The starting design is a three-helix minibinder that lies along the helices of MobC, a plasmid mobilization relaxosome protein from Ruminococcus gnavus. Structures are modelled, and whether a change helps, harms or maintains binding is computed, not measured.

Target: MKRSIFVGVRFQPEEYEFLCEKAEKDPETRMRTGSKNLSAYVRKKTLQESGYQKELQIQKELKELVYQFRKIGTNINQATKQLHIGYEPAAAADRLEKNMTILEQKMEMLREELKRIYSNQEERKE

Starting design: DFYEELESLLDLMDEQLDQKRKDLKKLRKSTTSDEYAKKLDKKLKKVKKMIKFLRVMFKIIFDGFGSDDDDIDEAIEDAFEELEEFFD

A model of the two together, with the target as the first chain:
């Protein structure tokens, strides 16, 4: 991913000093040298407040669900073919059950994430 | 966009599941593996419930987290109740 767009922002001296202090205490955005990275800190906080990071995480979780659905489709086709030719589809049925279990777990994880987001939204309505 | 692609995938899977369930009903009449066909059909029914639940979650994600729509709140509650039954 390329960061190709520049946006200039001016801060008052007190605002700058405050942000620098916060960036010093944020290990996630530090440079490899260990120095603070104010631009990375500001980008992180701005995108977090906008909800962008949450949306990206949800999209990642949805992609994992799609992967499991595609594997389920493959195993259904295989199990059906085995039944058509008179064979027991034990292996395909076992893989299907394993994929369904994984899908259930990921659906539960997404449900809990949506509960957290929804609860925060309810608090703001007040 | 990403959500449109997901909806199209779910539509395709839902159609394929309907066709596979019809195929299984015909196969049960003509095979000695009736128990396996019956067990597989139960799994397909469960997958269709998973698709339904995921469609509700898509609507919540796409439309709901800036909305005052009481129908979406009710759908969230219904979806959580259905998931509870599904996992019991």
């Amino acid at each position: 991913m390329k960061r190709s767009i520049f946006v200039g922002v001016r801060f008052q001296p007190e605002e700058y000093e405050f942000l620098c202090e916060k960036a010093e205490k944020d290990p996630e955005t530090r440079m490899r040298t260990g120095s603070k990275n104010l631009s990375a800190y500001v980008r992180k906080k701005t995108l977090q407040e906008s909800g962008y990071q949450k949306e990206l995480q949800i999209q990642k979780e949805l992609k994992e669900l799609v992967y499991q659905f595609r594997k389920i489709g493959t195993n259904i086709n295989q199990a059906t073919k085995q039944l058509h030719i008179g064979y027991e589809p034990a292996a395909a049925a076992d893989r299907l059950e394993k994929n369904m279990t994984i899908l259930e777990q990921k659906m539960e994880m997404l449900r809990e994430e949506l509960k957290r987001i929804y609860s925060n939204q309810e608090e703001r309505k007040e | 966009d990403f959500y449109e692609e997901l909806e199209s995938l779910l539509d395709l899977m839902d159609e394929q599941l309907d066709q596979k369930r019809k195929d299984l009903k015909k196969l049960r009449k003509s095979t000695t593996s009736d128990e396996y066909a019956k067990k597989l059909d139960k799994k397909l029914k469960k997958v269709k419930k998973m698709i339904k639940f995921l469609r509700v979650m898509f609507k919540i994600i796409f439309d709901g987290f800036g909305s005052d729509d009481d129908d979406i709140d009710e759908a969230i509650e219904d979806a959580f109740e259905e998931l509870e039954e599904f996992f019991d």

The binder's first helix runs along target Leu62, Val66 and Phe69, its second spans Phe69, Met100, Met107 and Leu114, and its third meets Arg111, Lys115 and Tyr118. Below, changed residues are the binder's and their contact partners are the target's. Each trial starts from the template, the best design so far.

## Trial 1

Changing leucine 9 to glutamate, serine 33 to asparagine and tyrosine 36 to glutamine strengthens the predicted interaction. Glu9 keeps the Val66 contact and adds a salt bridge to Arg70. Asn33 hydrogen-bonds to the backbone of Gly86 and Tyr87, while Gln36 preserves tyrosine's bond to Glu88. The added polar pairings plausibly help, and this variant becomes the template.

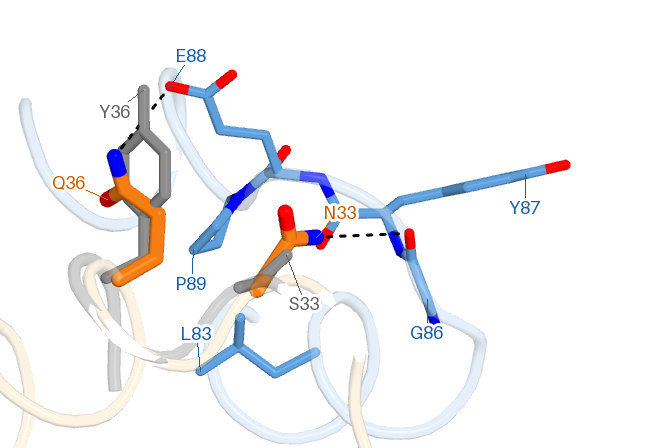
Tyrosine 36 to glutamine and serine 33 to asparagine near target Gly86, Tyr87 and Glu88, with old side chains gray, new ones orange and the target blue. Throughout, dashed lines are the polar contacts of just the one model drawn; a bond that most other predictions lack is treated as absent in the text.

## Trial 2

Glutamate 5 to aspartate with glutamine 36 to alanine gives predicted parity in affinity. Neither acid at position 5 holds a contact. Alanine cannot hydrogen-bond to Glu88, so that bond appears dispensable. The template stands.

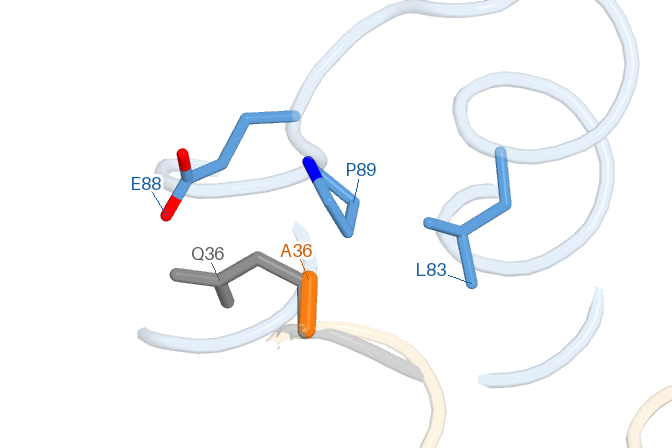
Glutamine 36 to alanine near target Glu88 and Pro89.

## Trial 3

With phenylalanine 80 to histidine and leucine 83 to tryptophan, the complex is predicted to bind far less tightly. In the template, Phe80 rests against Leu114, Lys115 and Tyr118, and Leu83 against Arg111. The variant cannot be placed reliably, so a polar ring and added bulk are only suspected causes.

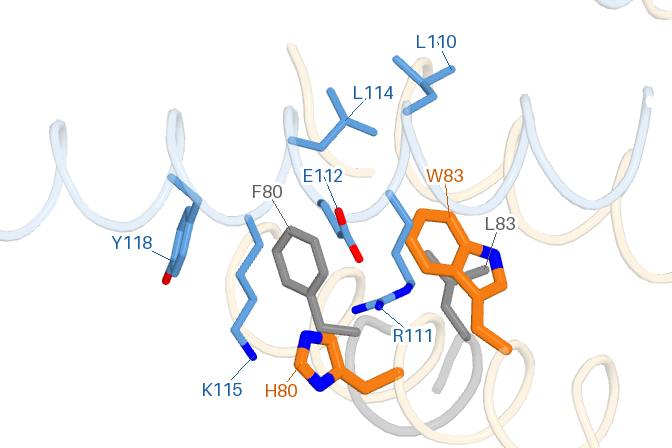
Phenylalanine 80 to histidine and leucine 83 to tryptophan, laid onto the earlier pose near target Arg111 and Tyr118.

## Trial 4

Changing phenylalanine 2 to glutamate, lysine 20 to glutamate, leucine 27 to serine and phenylalanine 53 to tyrosine leaves the predicted interaction about as strong. Glu2 trades packing against Gln59 and Leu62 for a Lys63 salt bridge. Ser27 swaps packing for a hydrogen bond to His84. Glu20 adds a bond to Thr80, and Tyr53 to Glu108 and Arg111. Gains and losses may cancel, and the template stays.

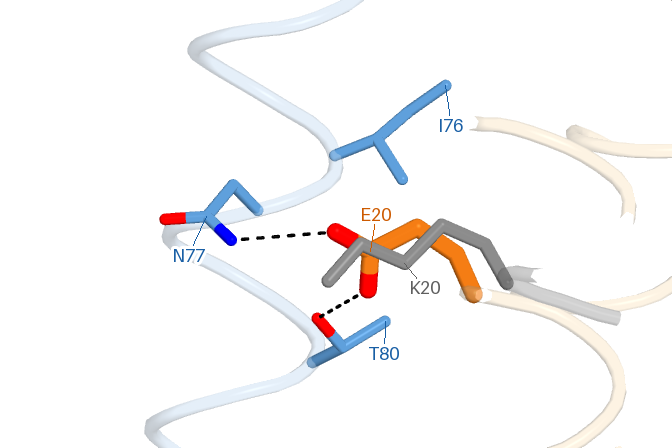
Lysine 20 to glutamate near target Asn77 and Thr80.

## Trial 5

Glutamate 9 to lysine, leucine 24 to arginine, glutamate 84 to aspartate and phenylalanine 87 to tyrosine bring a predicted affinity loss. Lys9 gives up the Arg70 salt bridge and brings like charge nearby, a plausible cause. Arg24 finds no partner and Tyr87 loosens from Glu104, although Asp84 pairs with Arg111 as well as Lys115.

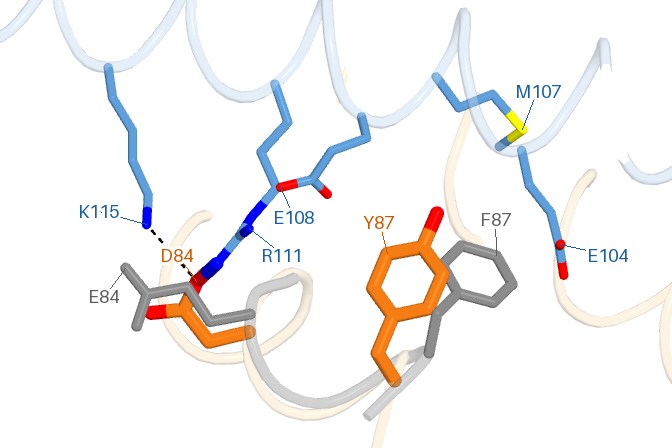
Glutamate 84 to aspartate and phenylalanine 87 to tyrosine near target Glu104, Arg111 and Lys115.

## Trial 6

The variant with leucine 54 to phenylalanine and glutamate 84 to serine is predicted to bind about as tightly as the template. The ring extends leucine's contacts with Leu65 and Phe69 to Leu62 and Val66, while Ser84 loses the Lys115 salt bridge. These effects may offset each other, and neither change is kept.

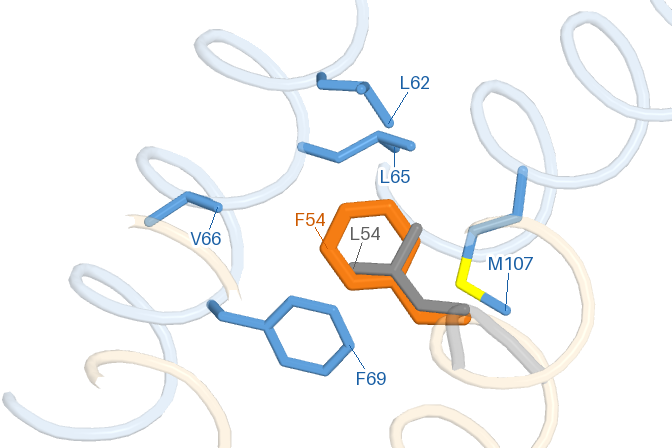
Leucine 54 to phenylalanine near target Leu62, Leu65, Val66 and Phe69.

## Trial 7

Changing methionine 13 to serine and lysine 43 to glutamate makes the predicted interaction much weaker. Small, polar Ser13 only grazes Phe69 and Arg70, which methionine covered. Glu43 loses the Met100 contact and replaces the Glu97 salt bridge with probable repulsion. Either change could be responsible.

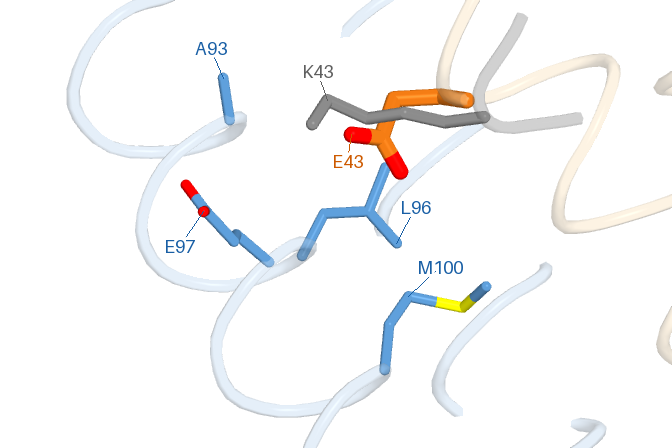
Lysine 43 to glutamate near target Leu96, Glu97 and Met100.

## Trial 8

Lysine 43 to glutamate with leucine 54 to glutamine produces a large predicted affinity loss. Glu43 retains Leu96 and Met100 but again lacks the salt bridge. Gln54 withdraws from Leu65 and Phe69, a hydrophobic surface ill suited to an amide. The recurrence implicates the charge reversal without isolating it.

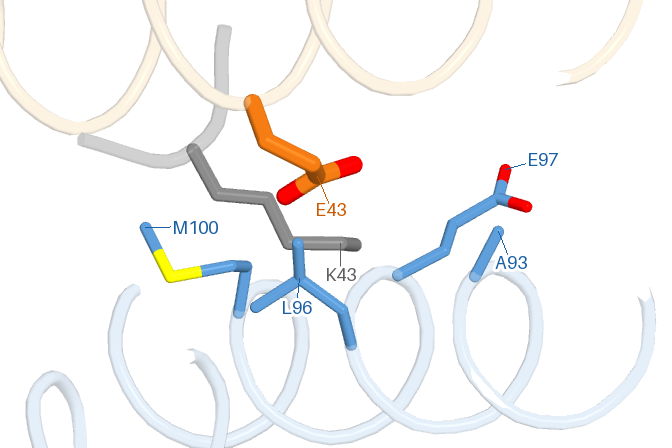
Lysine 43 to glutamate beside target Glu97.

## Trial 9

With valine 47 to alanine and leucine 83 to asparagine, the complex is expected to bind less tightly. Valine fits between Phe69, Ile72 and Met100, so the shorter alanine probably leaves a gap. Asn83 also loses leucine's contact with Arg111.

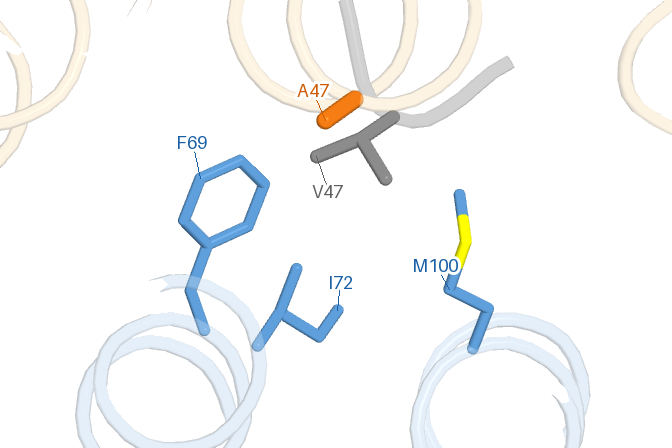
Valine 47 to alanine near target Phe69, Ile72 and Met100.

## Trial 10

Changing lysine 20 to glycine, leucine 83 to aspartate and phenylalanine 87 to asparagine weakens the predicted interaction. Position 20 loses its hold on Ile76 and Asn77, position 83 on Arg111, and position 87 on Glu104. Glycine may also destabilize the first helix.

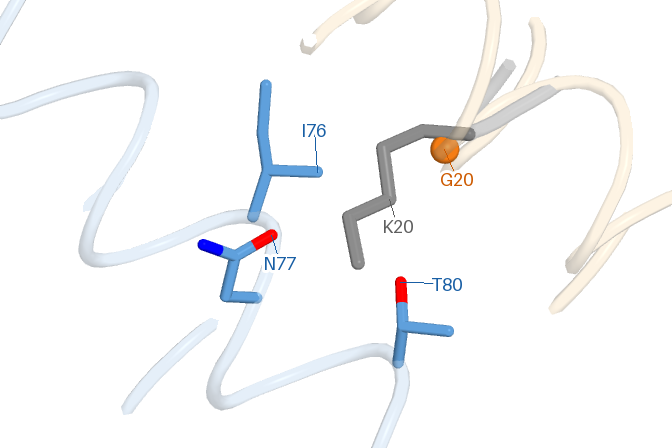
Lysine 20 to glycine near target Ile76 and Asn77.

## Trial 11

Methionine 13 to valine with lysine 20 to aspartate yields a predicted affinity gain. Val13 retains Phe69 and Arg70. Asp20 hydrogen-bonds to the backbone of Asn77 as well as its side chain, and adds contact with Thr80. Binder Leu10 now meets Val66 and Phe69, suggesting that shorter side chains let the helix sit closer. This becomes the template.

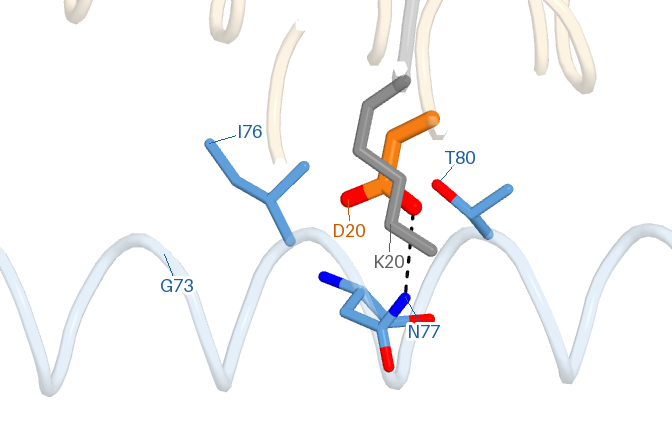
Lysine 20 to aspartate near target Ile76, Asn77 and Thr80.

## Trial 12

The variant with leucine 44 to isoleucine and isoleucine 76 to phenylalanine is modelled as binding about as tightly as the template. Ile44 keeps its contact with the target's Ile76, while binder Phe76 meets Leu114 instead of Tyr118. Both sites seem to tolerate another hydrophobic shape. The template stands.

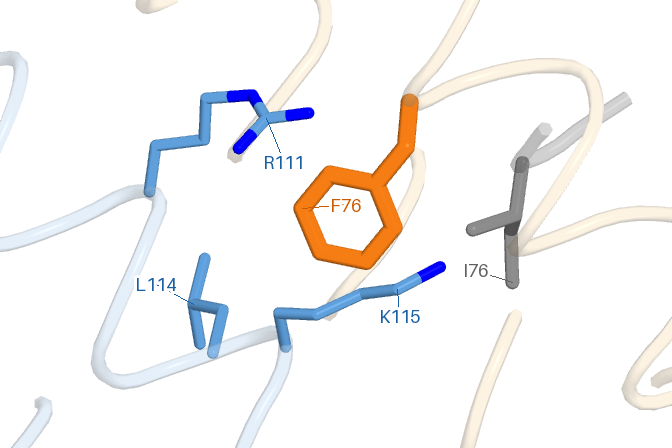
Isoleucine 76 to phenylalanine near target Leu114, with the old binder laid onto the new pose.

## Trial 13

Changing valine 13 to leucine and leucine 83 to aspartate makes the predicted interaction neither stronger nor weaker, so the template stays. Leu13 keeps Phe69 but leaves Arg70, and Asp83 loses Arg111. This tolerance at position 83 suggests that the losses in trials 9 and 10 came mainly from the other changes.

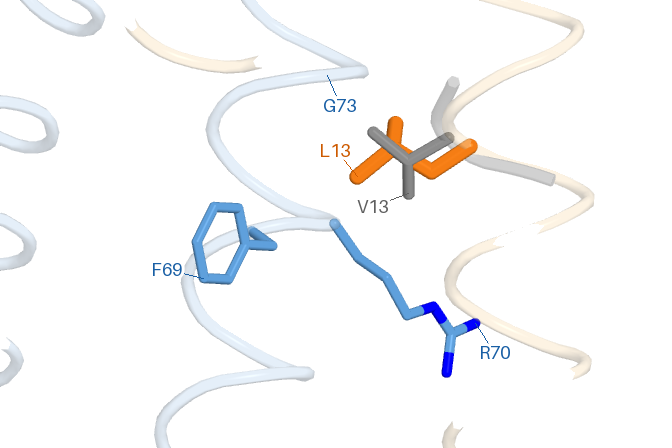
Valine 13 to leucine near target Phe69 and Arg70.

## Trial 14

Leucine 44 to isoleucine, isoleucine 61 to valine, glycine 64 to phenylalanine and glutamate 84 to aspartate give a predicted affinity gain. Ile44, Val61 and Asp84 preserve their predecessors' contacts. Where glycine offered nothing, Phe64 lies against Ile117, Tyr118 and Gln121. Covering this largely hydrophobic patch is the likeliest explanation, though it is not tested alone. The new template carries all four changes.

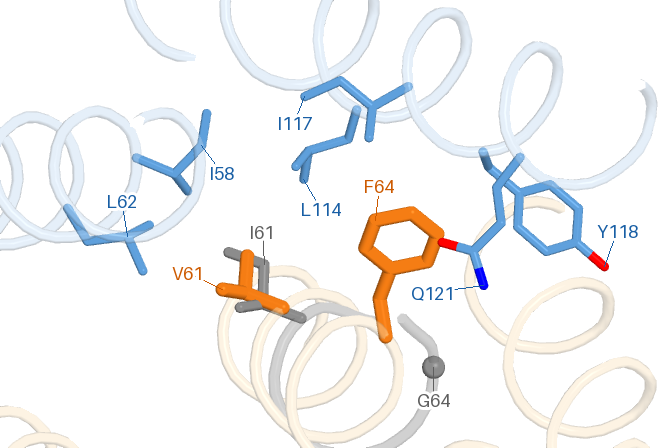
Isoleucine 61 to valine and glycine 64 to phenylalanine near target Leu114, Ile117, Tyr118 and Gln121.

## Trial 15

With leucine 10 to alanine, lysine 46 to aspartate and isoleucine 60 to leucine, the complex is predicted to bind less tightly. Ala10 no longer reaches Val66 or Phe69. Asp46 loses the Glu104 salt bridge and sits near the like-charged Glu97. Firmer contact between Leu60 and Leu114 apparently cannot compensate.

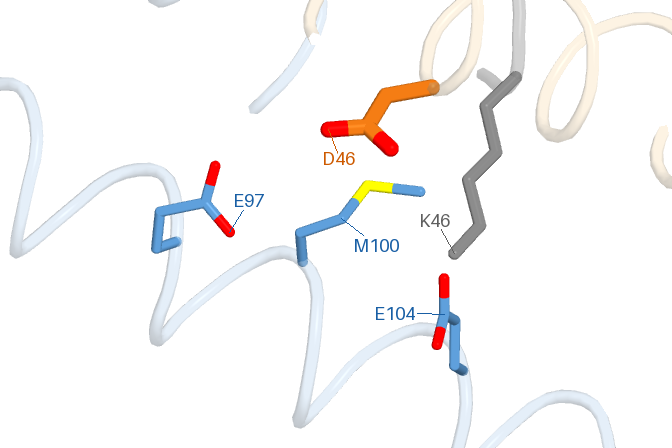
Lysine 46 to aspartate near target Glu97 and Glu104.

## Trial 16

Changing leucine 17 to tryptophan, isoleucine 51 to tyrosine, leucine 54 to isoleucine and methionine 57 to valine greatly weakens the predicted interaction. Trp17 loses the target's Ile76, and the shorter Val57 loses Met107 and Arg111. Tyr51 and Ile54 keep their partners, including Phe69. All remain largely hydrophobic, so poor fit is the likely problem.

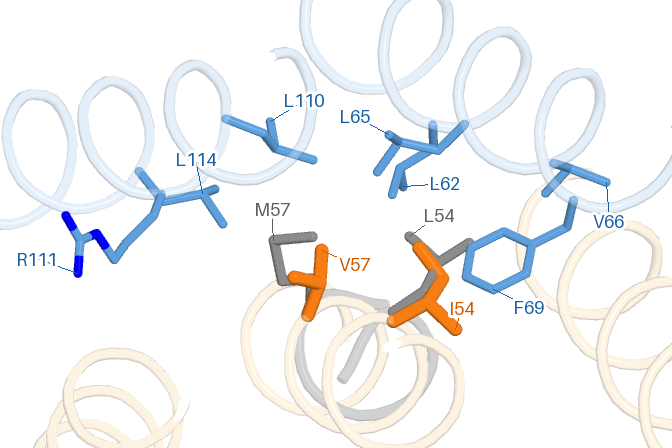
Methionine 57 to valine and leucine 54 to isoleucine near target Phe69, Leu110, Arg111 and Leu114.

## Trial 17

Leucine 17 to glutamine, leucine 24 to tyrosine, asparagine 33 to glutamate and leucine 83 to methionine cause a large predicted affinity loss. Gln17 only brushes the target's Ile76, Tyr24 loosens from Thr80, and Glu33 leaves the target's Leu83. Met83 retains Arg111. Binder Leu10 also loses Val66 and Phe69, suggesting a shifted first helix.

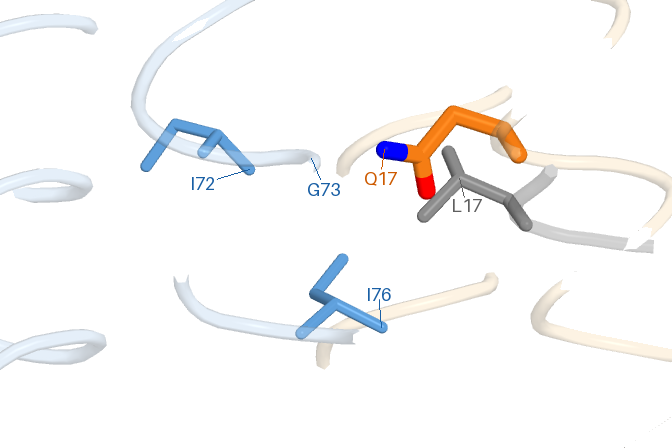
Leucine 17 to glutamine near target Ile72, Gly73 and Ile76.

## What the predictions favor

The best design comes from trial 14 and carries the changes of trials 1 and 11. Its interface is modelled confidently, and its predicted binding is far better than the start's.

Final design: DFYEELESELDLVDEQLDQDRKDLKKLRKSTTNDEQAKKLDKKIKKVKKMIKFLRVMFKIVFDFFGSDDDDIDEAIEDAFEELDEFFD

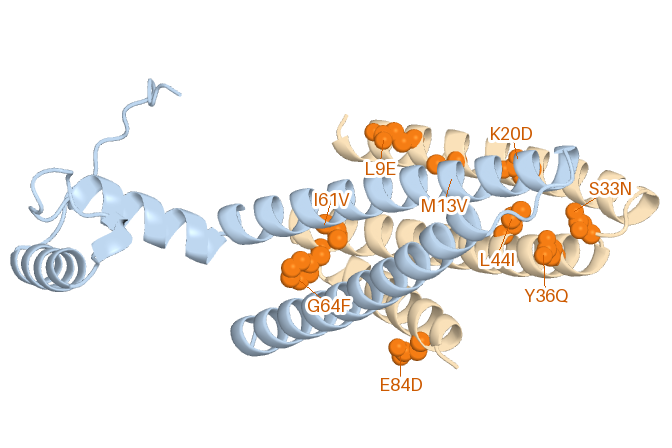
The final complex, with the target pale blue, the binder pale orange and changed side chains as orange spheres.

The predictions favor a well-fitted hydrophobic center, although grouped changes leave individual contributions uncertain. Binder Leu10, Val47, Ile51 and Leu54 surround target Phe69, Leu17 covers target Ile76, and the long Met57 spans target Met107 to Leu114. Binder position 13 accepts methionine, valine or leucine. Phenylalanines at 64 and 80 suit the surface around target Tyr118.

Around this center, they favor complementary polar groups: binder Glu9 facing target Arg70, Lys43 and Lys46 facing Glu97 and Glu104, and a short acid at 20 bonding to Asn77. Binder positions 5, 36, 83 and 84 appear more forgiving. The changes to avoid are charge reversals at 9, 43 and 46, small or polar replacements in the center, glycine at 20, and probably bulky rings at 17 and 51.